Target, a Sel1 repeat family protein from Bacteria (possibly one domain of it): MKKLYAGILSVSLMFFSINALGEAPSQTEISEWRREGEKGNPVAAYNLGLMYAKGDGVRQNYFEALKWYRIAADKGDISAQFNLGMLYREGQGVRQNFTEAARIFKGIAEKGFPEAQNELGMMYEKGQGVHQDYDEALKYYRMSAAKKYAKAQYNLGSAYESGRGTRQDMKEAKEWYGKACDNGLQQGCDAYRRLNESGH
Starting binder, a nanobody: EVQLVESGGGLVQPGGSLRLSCAASGRTFSIRAIGWFRQAPGQEREFVALILWNSDYTDYSDSAKGRFTISRDNAKNTVYLQMNSLKPEDTGVYFCAAEATGRLRFDYWGQGTQVTVSS

Structure prediction before any mutation:
Amino acid sequence: MKKLYAGILSVSLMFFSINALGEAPSQTEISEWRREGEKGNPVAAYNLGLMYAKGDGVRQNYFEALKWYRIAADKGDISAQFNLGMLYREGQGVRQNFTEAARIFKGIAEKGFPEAQNELGMMYEKGQGVHQDYDEALKYYRMSAAKKYAKAQYNLGSAYESGRGTRQDMKEAKEWYGKACDNGLQQGCDAYRRLNESGH
Amino acid sequence: EVQLVESGGGLVQPGGSLRLSCAASGRTFSIRAIGWFRQAPGQEREFVALILWNSDYTDYSDSAKGRFTISRDNAKNTVYLQMNSLKPEDTGVYFCAAEATGRLRFDYWGQGTQVTVSS
């Protein structure tokens, strides 16, 4: 069958490439993502942003990543908003700005995005871009941990172990570390074992 | 991981309507977008519609515009494709698919539901 329907196929190829997870994008995919991203397509824009952030199929370029993530974020892509927040937090492709990162994370944490809830919790713990507040940190860790985000479960366990924002409670700490372990975080497994071996 | 299950396919006459459902489960917090795709026998899989998981942004193929509507019920983690004014050309297996945070492309796919439009 010939190329008589090629125009429709180009969009279809870009949105549902069934190549194996983790394969570098092809130059054809990149070209189509650029075309669609310039039109404001948030799926294509996110893919370009991620590609440039990782250097996957192109030379890594955080300035390009930021530009493309902005397009997707403006269309309401919460994952793109999160990645923008990380670029500001790390000063990648933009001057480091904890206040802007915290503002972004707060906006999407309130929408239930557990990665942002965990990041915002850590920023409250350290006073980065917000006034240090262990009670706020614990609140966000609990929200994220309830969605089984392993890093937040670990951070909640650490808060109980240290008595940060709560009374010290080694039993609660061990339980949360165990949940982090069950959800695939080795650091949680190690912490659970450490507490278990010390008699808790 | 995200699991997707389609339902609502069937046999319908030209001009008829169907509503497809795509129920998501598992790590649904990681979903960025849900898309509907279709594949007719002997044809490549083609895009039909998409919706962002956490916004009202939608997009449609030229063949779907004006006839199909994608929508979302966040409480049920379910995306719908309302298909009106169906034509024999709409016959095929309809798949829902998800793009997830930190991944390129649509990586999670349902098993598909058959839609047949014939007189």
């Amino acid at each position: 069958m010939k190329k008589l329907y090629a125009g429709i196929l180009s969009v279809s190829l870009m949105f549902f490439s069934i190549n194996a997870l983790g394969e570098a994008p092809s130059q054809t995919e990149i070209s189509e993502w650029r075309r669609e991203g310039e039109k404001g397509n948030p799926v294509a824009a996110y893919n370009l942003g991620l590609m440039y952030a990782k250097g996957d199929g192109v030379r890594q370029n955080y300035f390009e990543a930021l530009k493309w993530y902005r397009i997707a974020a403006d269309k309401g892509d919460i994952s793109a908003q999160f990645n923008l927040g990380m670029l500001y937090r790390e000063g990648q492709g933009v001057r480091q700005n904890f206040t802007e990162a915290a503002r972004i994370f707060k906006g999407i944490a309130e929408k239930g995005f557990p990665e942002a809830q965990n990041e915002l919790g850590m920023m409250y713990e350290k006073g980065q871009g917000v006034h240090q507040d262990y009670d706020e940190a614990l609140k966000y860790y609990r929200m994220s941990a309830a969605k089984k985000y392993a890093k937040a479960q670990y951070n909640l366990g650490s808060a109980y172990e240290s008595g940060r924002g709560t009374r010290q409670d080694m039993k609660e700490a061990k339980e949360w570390y165990g949940k982090a372990c069950d959800n695939g975080l080795q650091q949680g497994c190690d912490a659970y074992r450490r507490l278990n071996e010390s008699g808790h | 991981e995200v699991q997707l299950v389609e339902s609502g396919g069937g046999l319908v006459q030209p001009g008829g309507s169907l509503r497809l459902s795509c129920a998501a489960s598992g790590r649904t917090f990681s979903i960025r977008a849900i898309g509907w795709f279709r594949q007719a026998p002997g044809q490549e899989r083609e895009f039909v519609a998409l919706i962002l998981w956490n916004s009202d942004y939608t997009d449609y193929s030229d063949s779907a515009k004006g006839r199909f509507t994608i929508s979302r019920d966040n409480a049920k983690n379910t995306v719908y494709l309302q298909m009106n004014s169906l034509k024999p050309e709409d016959t095929g297996v309809y798949f829902c698919a998800a793009e997830a945070t930190g991944r390129l492309r649509f990586d999670y796919w349902g098993q598909g539901t058959q839609v047949t439009v014939s007189s």

Residues were numbered sequentially along each chain as shown, not by an antibody scheme. The structures and rankings described here were all computed; nothing was measured in a laboratory.

The modelled site on the target combined helical residues (E29, W33, P42, V43, Y46, N47, L50, S79, P114, E115) with loop residues (N19, E23, P25, G76, D77) and part of the N-terminal stretch, including F15 and F16. In the starting binder, CDR3 covered the middle: L104 lay against target P25, W33, N47 and L50, while R105 formed a salt bridge with target E29. CDR1 supplied R32, which paired with target D77, and F29, which rested on P114 and E115. CDR2 ran along P42, V43 and the segment from K75 to I78. This binder was the first parent. Each trial changed the current parent, and a changed design became the new parent only if it ranked higher.

Trial 1 made Y57N/L104P, one change in CDR2 and one in CDR3. The design ranked far lower than the parent. Y57 had rested on target P42 and K75, and L104 had filled the space among P25, W33, N47 and L50. With both replaced, the model gave no placement trustworthy enough to read new contacts from. Proline restricts the backbone and asparagine is smaller than tyrosine, so either change may have hurt; the pair cannot say which. The parent stayed.

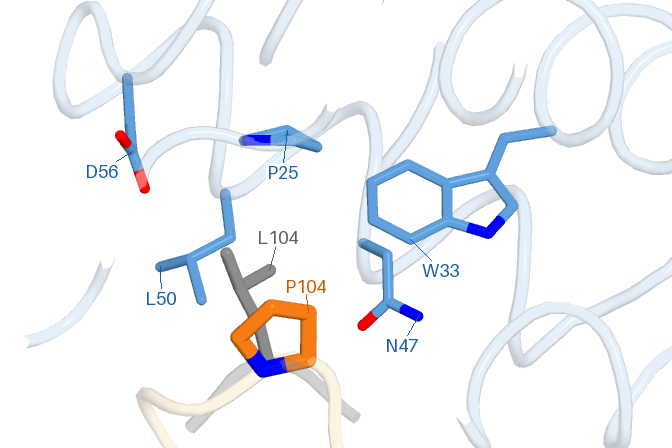
Close-up of L104P, with the old side chain in gray, the new one in orange, and target residues P25, W33, N47, L50 and D56 in blue. Only one of the repeated predictions is pictured each time, with dashes for its possible hydrogen bonds; a bond that most other predictions lack is treated as absent in the text.

Trial 2 made T101I/G102V, two neighbors in CDR3. This design also ranked far lower. In the parent, T101 hydrogen-bonded to target S79, and the backbone of G102 hydrogen-bonded to Y46. No dependable pose came back for the changed design. Isoleucine has no hydroxyl with which to replace threonine's hydrogen bond, which may be part of the reason, though the effect of G102V could not be separated from it. The parent was kept.

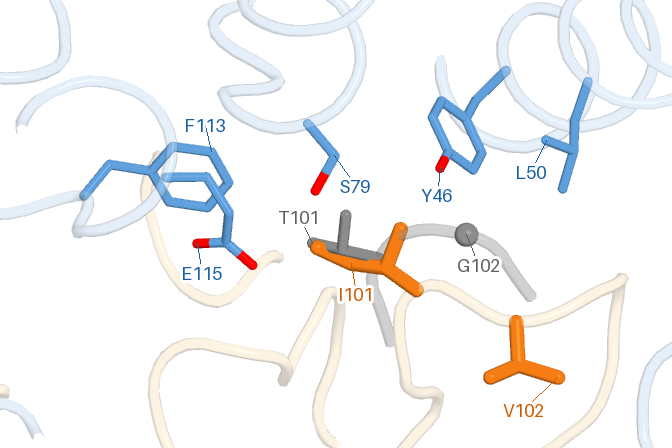
Close-up of T101I/G102V with target residues Y46, L50, S79, F113 and E115.

Trial 3 made L52Y/F106V, in CDR2 and CDR3. Its ranking was far lower than the parent's. L52 had touched target P42, K75 and D77, and F106 had lain against F15. The new side chains could not be placed with confidence. Valine is smaller than phenylalanine and has no ring, so contact with F15 was probably reduced, but L52Y may have mattered as much or more. Neither change was carried forward.

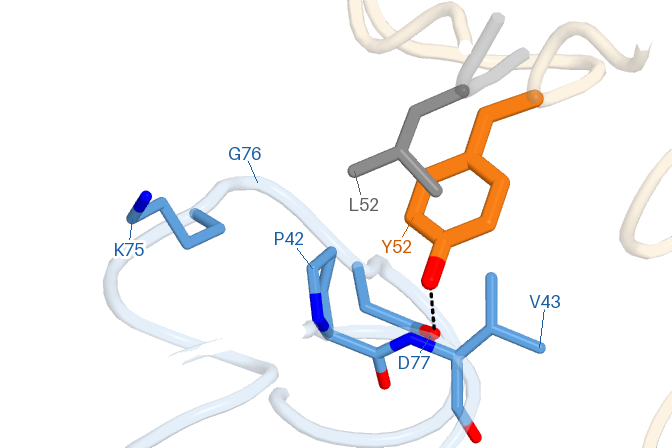
Close-up of L52Y with target residues P42, V43, K75, G76 and D77.

Trial 4 made R32K/L104I, in CDR1 and CDR3. Both changes were conservative in kind, one keeping the positive charge and the other a greasy side chain of the same size. The design nevertheless ranked far lower. R32 had contacted target Y46 and S79 and formed the salt bridge with D77; L104 had sat among P25, W33, N47 and L50. The prediction offered no reliable new pose, so the contacts do not explain so large a drop. The parent remained in place.

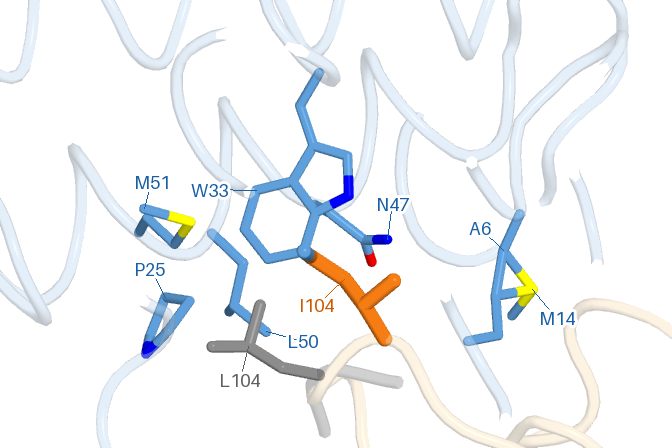
Close-up of L104I with target residues A6, M14, P25, W33, N47, L50 and M51.

Trial 5 made Y57G/F106K, in CDR2 and CDR3. Again the ranking fell far below the parent's. Y57 had covered target P42 and K75, and F106 had met F15. Glycine has no side chain to cover anything, and lysine puts a charge where an aromatic ring had faced another. Both are plausible causes, but without a confident pose neither could be singled out. The parent was unchanged.

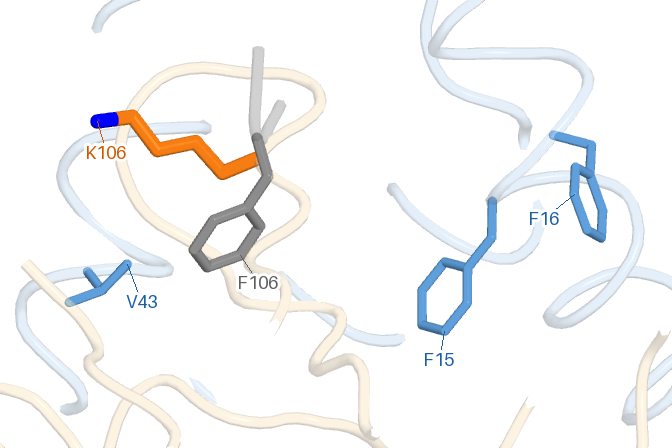
Close-up of F106K with target residues F15, F16 and V43.

Trial 6 made R103Y/L104V, adjacent positions in CDR3. The design ranked lower than the parent, though not by the widest margin. R103 had made only slight contact with target L21, Y46, N47 and L50. As tyrosine, it reached P25, W33, N47, L50, M51 and D56, with a hydrogen bond to D56. In effect it took over the area L104 had held, while V104 moved to V43 and its backbone hydrogen-bonded to N47. The binder shifted, and the hydrogen bonds from T101 to S79 and from the G102 backbone to Y46 were lost. The gain at 103 may simply have cost too much elsewhere. The parent stayed.

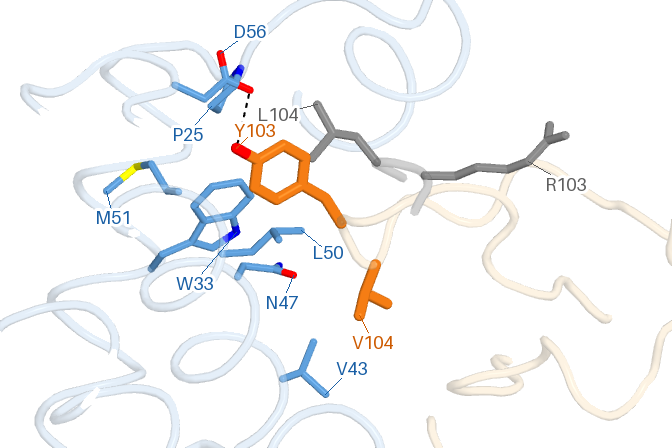
Close-up of R103Y/L104V, with the old binder laid onto the new pose and target residues P25, W33, V43, N47, L50, M51 and D56.

Trial 7 made E99Q/L104Q, both in CDR3. This design ranked higher than the parent. E99 had only grazed target V43 and N47; Q99 hydrogen-bonded to N47. Q104 kept contact with W33, N47 and L50, though not P25, and hydrogen-bonded to N47 through both its backbone and its side chain, the latter reaching the target's backbone. Glutamine is polar and uncharged, which probably suited the polar N47 better than a carboxylate or a purely greasy chain. The two changes were not tested apart. Both were carried forward, and the design became the parent.

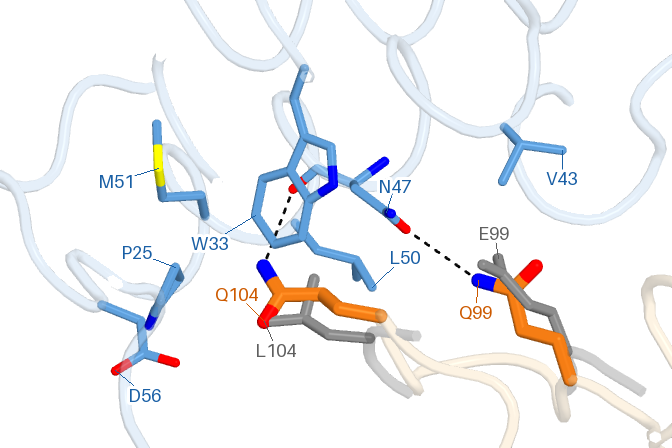
Close-up of E99Q/L104Q with target residues P25, W33, V43, N47, L50, M51 and D56.

Trial 8 made D59Y/R105G, in CDR2 and CDR3. It ranked far lower than the new parent. There, D59 hydrogen-bonded to target N41, while R105 contacted A20, hydrogen-bonded to its backbone, and formed the salt bridge with E29. Y59 still lay against N41 and gained a hydrogen bond to E36, but G105 merely skimmed F15, F16 and S17. A hydrogen bond from R27 to the backbone of N183 also disappeared. Glycine cannot replace arginine's charge opposite E29, a likely contributor, although D59Y was changed at the same time. The parent was retained.

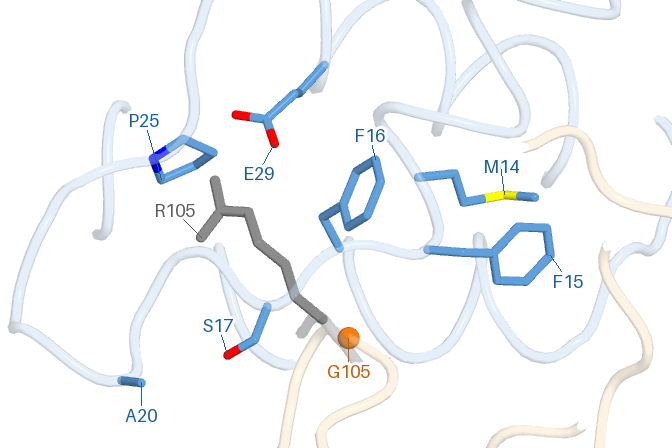
Close-up of R105G with target residues M14, F15, F16, S17, A20, P25 and E29.

Trial 9 made R105N alone. The design ranked lower. In place of arginine's contacts with target A20 and E29, N105 hydrogen-bonded to S17 and to the backbones of N19 and A20, and lay against N19. Yet the salt bridge with E29 was gone, as were R32's packing against D77 and the hydrogen bond from the Q104 backbone to N47. Asparagine is shorter and uncharged, so its new hydrogen bonds probably did not make up for the lost charge pair. The parent kept its place.

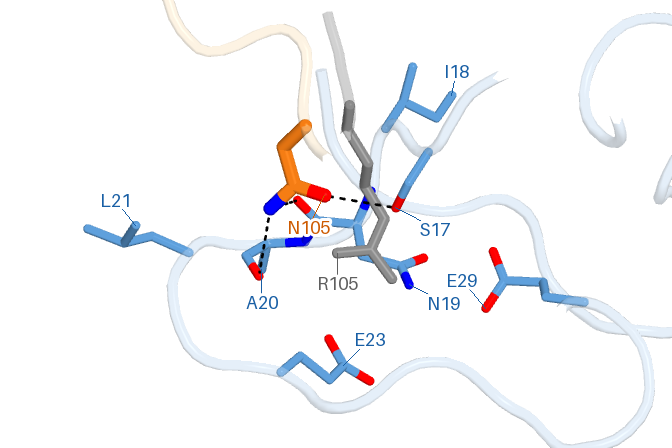
Close-up of R105N with target residues S17, I18, N19, A20, L21, E23 and E29.

Trial 10 made T101P alone, in CDR3. Its ranking came out lower than the parent's. T101 had hydrogen-bonded to target S79; P101 made only faint contact with Y46 and S79. Losses spread to R32, which no longer packed against D77, and to Q99, whose hydrogen bond to N47 vanished. Proline lacks threonine's hydroxyl and stiffens the loop, which may account for both the local loss and the wider ones. The change was dropped.

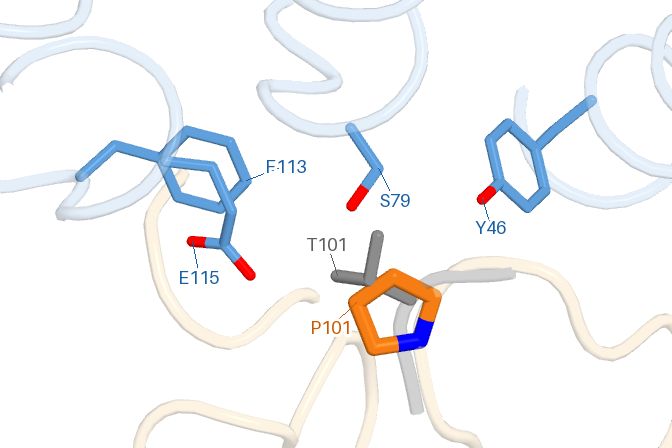
Close-up of T101P with target residues Y46, S79, F113 and E115.

Trial 11 made G102L alone, at the next CDR3 position. This, too, ranked lower. The backbone of G102 had hydrogen-bonded to target Y46 and K54; in L102 only the bond to Y46 remained. T101 lost its hydrogen bond to S79, while R105 gained contact with N19. Leucine's bulk, where glycine had no side chain at all, probably disturbed the close approach of the backbone. The parent was not replaced.

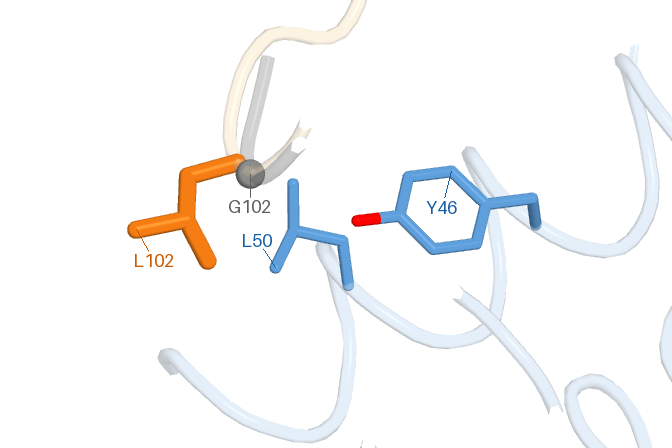
Close-up of G102L with target residues Y46 and L50.

Trial 12 made R32G/T101N, in CDR1 and CDR3. The design ranked lower. R32 had touched target Y46, D77 and S79 and formed the salt bridge with D77; G32 held no lasting contact. N101 kept the hydrogen bond to S79 and added contact with F113. The binder shifted, bringing F29 to K147, L52 to K75 and W109 to I18, but R27 lost its bond to the backbone of N183. The empty space left at 32 is the likelier weakness, since N101 preserved its contact, though the pair does not prove it. The parent stood.

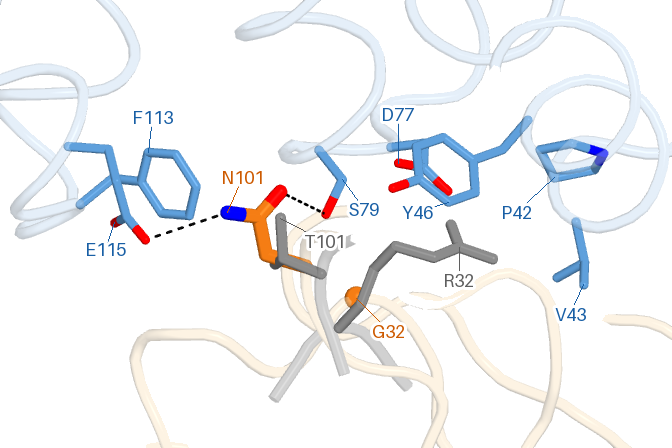
Close-up of R32G/T101N with target residues P42, V43, Y46, D77, S79, F113 and E115.

Trial 13 made S55K/G102R, in CDR2 and CDR3. It ranked far lower. S55 had rested on target G76, and the G102 backbone had hydrogen-bonded to Y46 and K54. Both small residues became long, positively charged ones, and no convincing pose was returned. Arginine at 102 may have been poorly suited to a spot beside K54, which carries the same charge, but S55K could equally have done harm. Neither was kept.

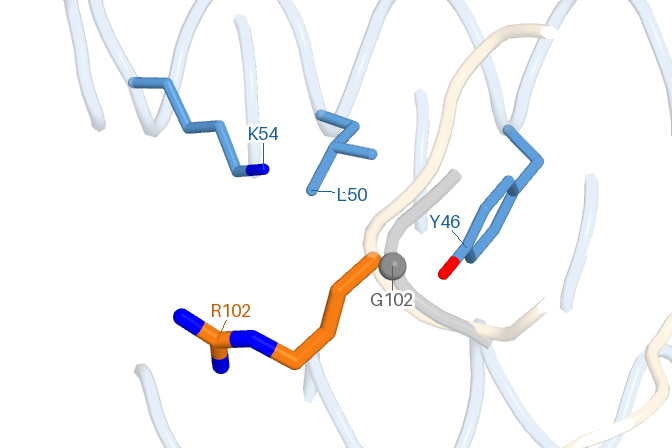
Close-up of G102R with target residues Y46, L50 and K54.

Trial 14 made F29L/R103Y, in CDR1 and CDR3. The ranking was far lower than the parent's. F29 had lain against target P114 and Y149; L29 only brushed K148 and A150. Y103 again settled among P25, W33, N47, L50 and M51 with a hydrogen bond to D56, much as in trial 6, and the binder adopted a different pose. Leucine lacks the aromatic ring that had met Y149, which may have weakened this edge, but the two effects were not separated. The parent remained.

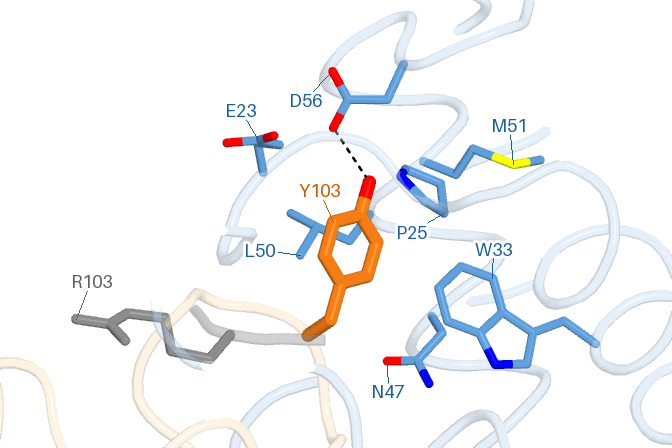
Close-up of R103Y with target residues E23, P25, W33, N47, L50, M51 and D56.

Trial 15 made R32Y alone, in CDR1. This design ranked higher. R32 had contacted target Y46, D77 and S79, with its salt bridge to D77. Y32 kept all three contacts, added V43, and exchanged the salt bridge for a hydrogen bond to D77. F47 and W109 also gained contact with F16 and I18, while T101 lost its hydrogen bond to S79. A side chain both aromatic and polar probably suited this mixed surface better than a charged one. R32Y was carried forward, joining E99Q/L104Q in the parent.

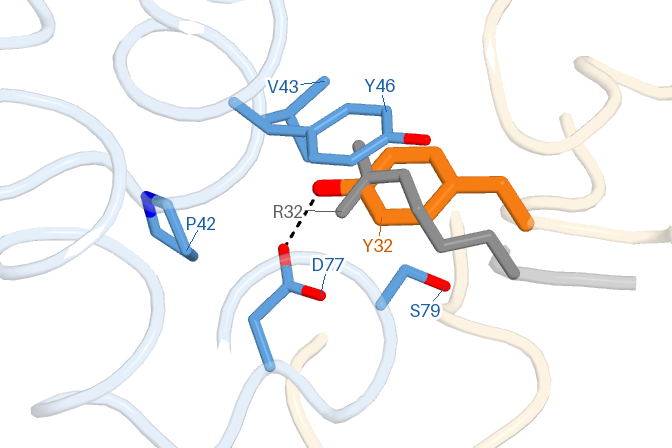
Close-up of R32Y with target residues P42, V43, Y46, D77 and S79.

Trial 16 made F29W/Y57W, in CDR1 and CDR2. The design ranked higher than the parent. F29 had rested on target P114, and W29 lay against Y149 instead. Y57 had touched only P42, whereas W57 covered N41, P42 and V43. Tryptophan's larger aromatic surface probably helped, most visibly at 57, but the two changes were made together and share the credit. Both were carried forward.

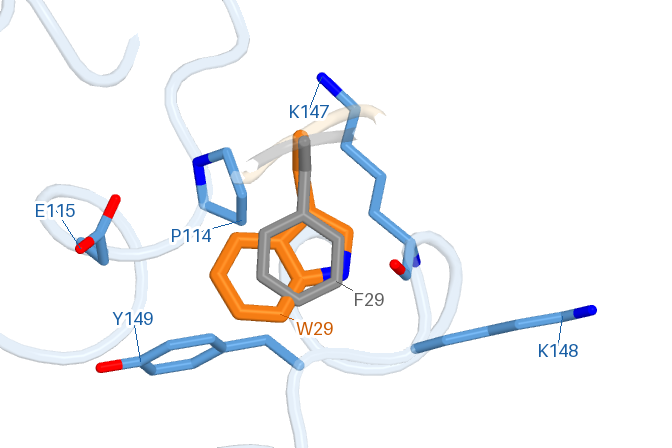
Close-up of F29W with target residues P114, E115, K147, K148 and Y149.

The design from trial 16 was the overall best, ranking far higher than the starting binder, with a confidently predicted interface. It carried F29W, R32Y, Y57W, E99Q and L104Q: EVQLVESGGGLVQPGGSLRLSCAASGRTWSIYAIGWFRQAPGQEREFVALILWNSDWTDYSDSAKGRFTISRDNAKNTVYLQMNSLKPEDTGVYFCAAQATGRQRFDYWGQGTQVTVSS

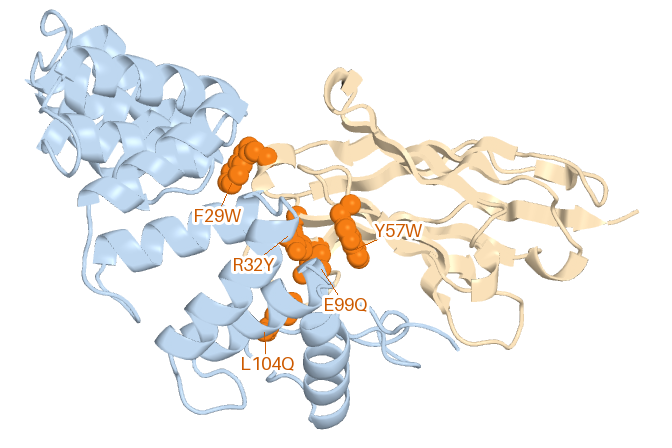
The whole final complex, with the target in pale blue, the binder in pale orange, and the side chains that differ from the start as orange spheres.

Taken together, the predictions favored a binder that met this target with broad aromatic side chains at the edges and polar ones at the center. At 32, tyrosine was the clearest gain, because it was tested alone; it faced target V43, Y46, D77 and S79, where lysine and glycine appeared only in lower-ranked pairs. At 57, a wide aromatic suited N41, P42 and V43, and the small replacements asparagine and glycine came in designs that ranked far lower. At 29, tryptophan was favored and leucine was not, though always alongside another change.

In CDR3, glutamines at 99 and 104 suited N47 as a pair, while proline, isoleucine and valine at 104 all appeared in lower-ranked designs. Arginine was best left at 105, where it paired with E29; asparagine alone ranked lower there. Glycine was best left at 102, since leucine alone ranked lower and valine and arginine fared badly in pairs. Proline at 101 was unfavorable by itself, although threonine's hydrogen bond to S79 was not indispensable: the higher-ranked R32Y design lost it.

Other cautions are weaker, because they rest only on paired changes: L52Y, S55K, D59Y, R103Y, and valine or lysine at 106. The case of R103Y is still instructive. It gained many contacts both times and ranked lower both times, so more contact at one position did not ensure a better predicted binder.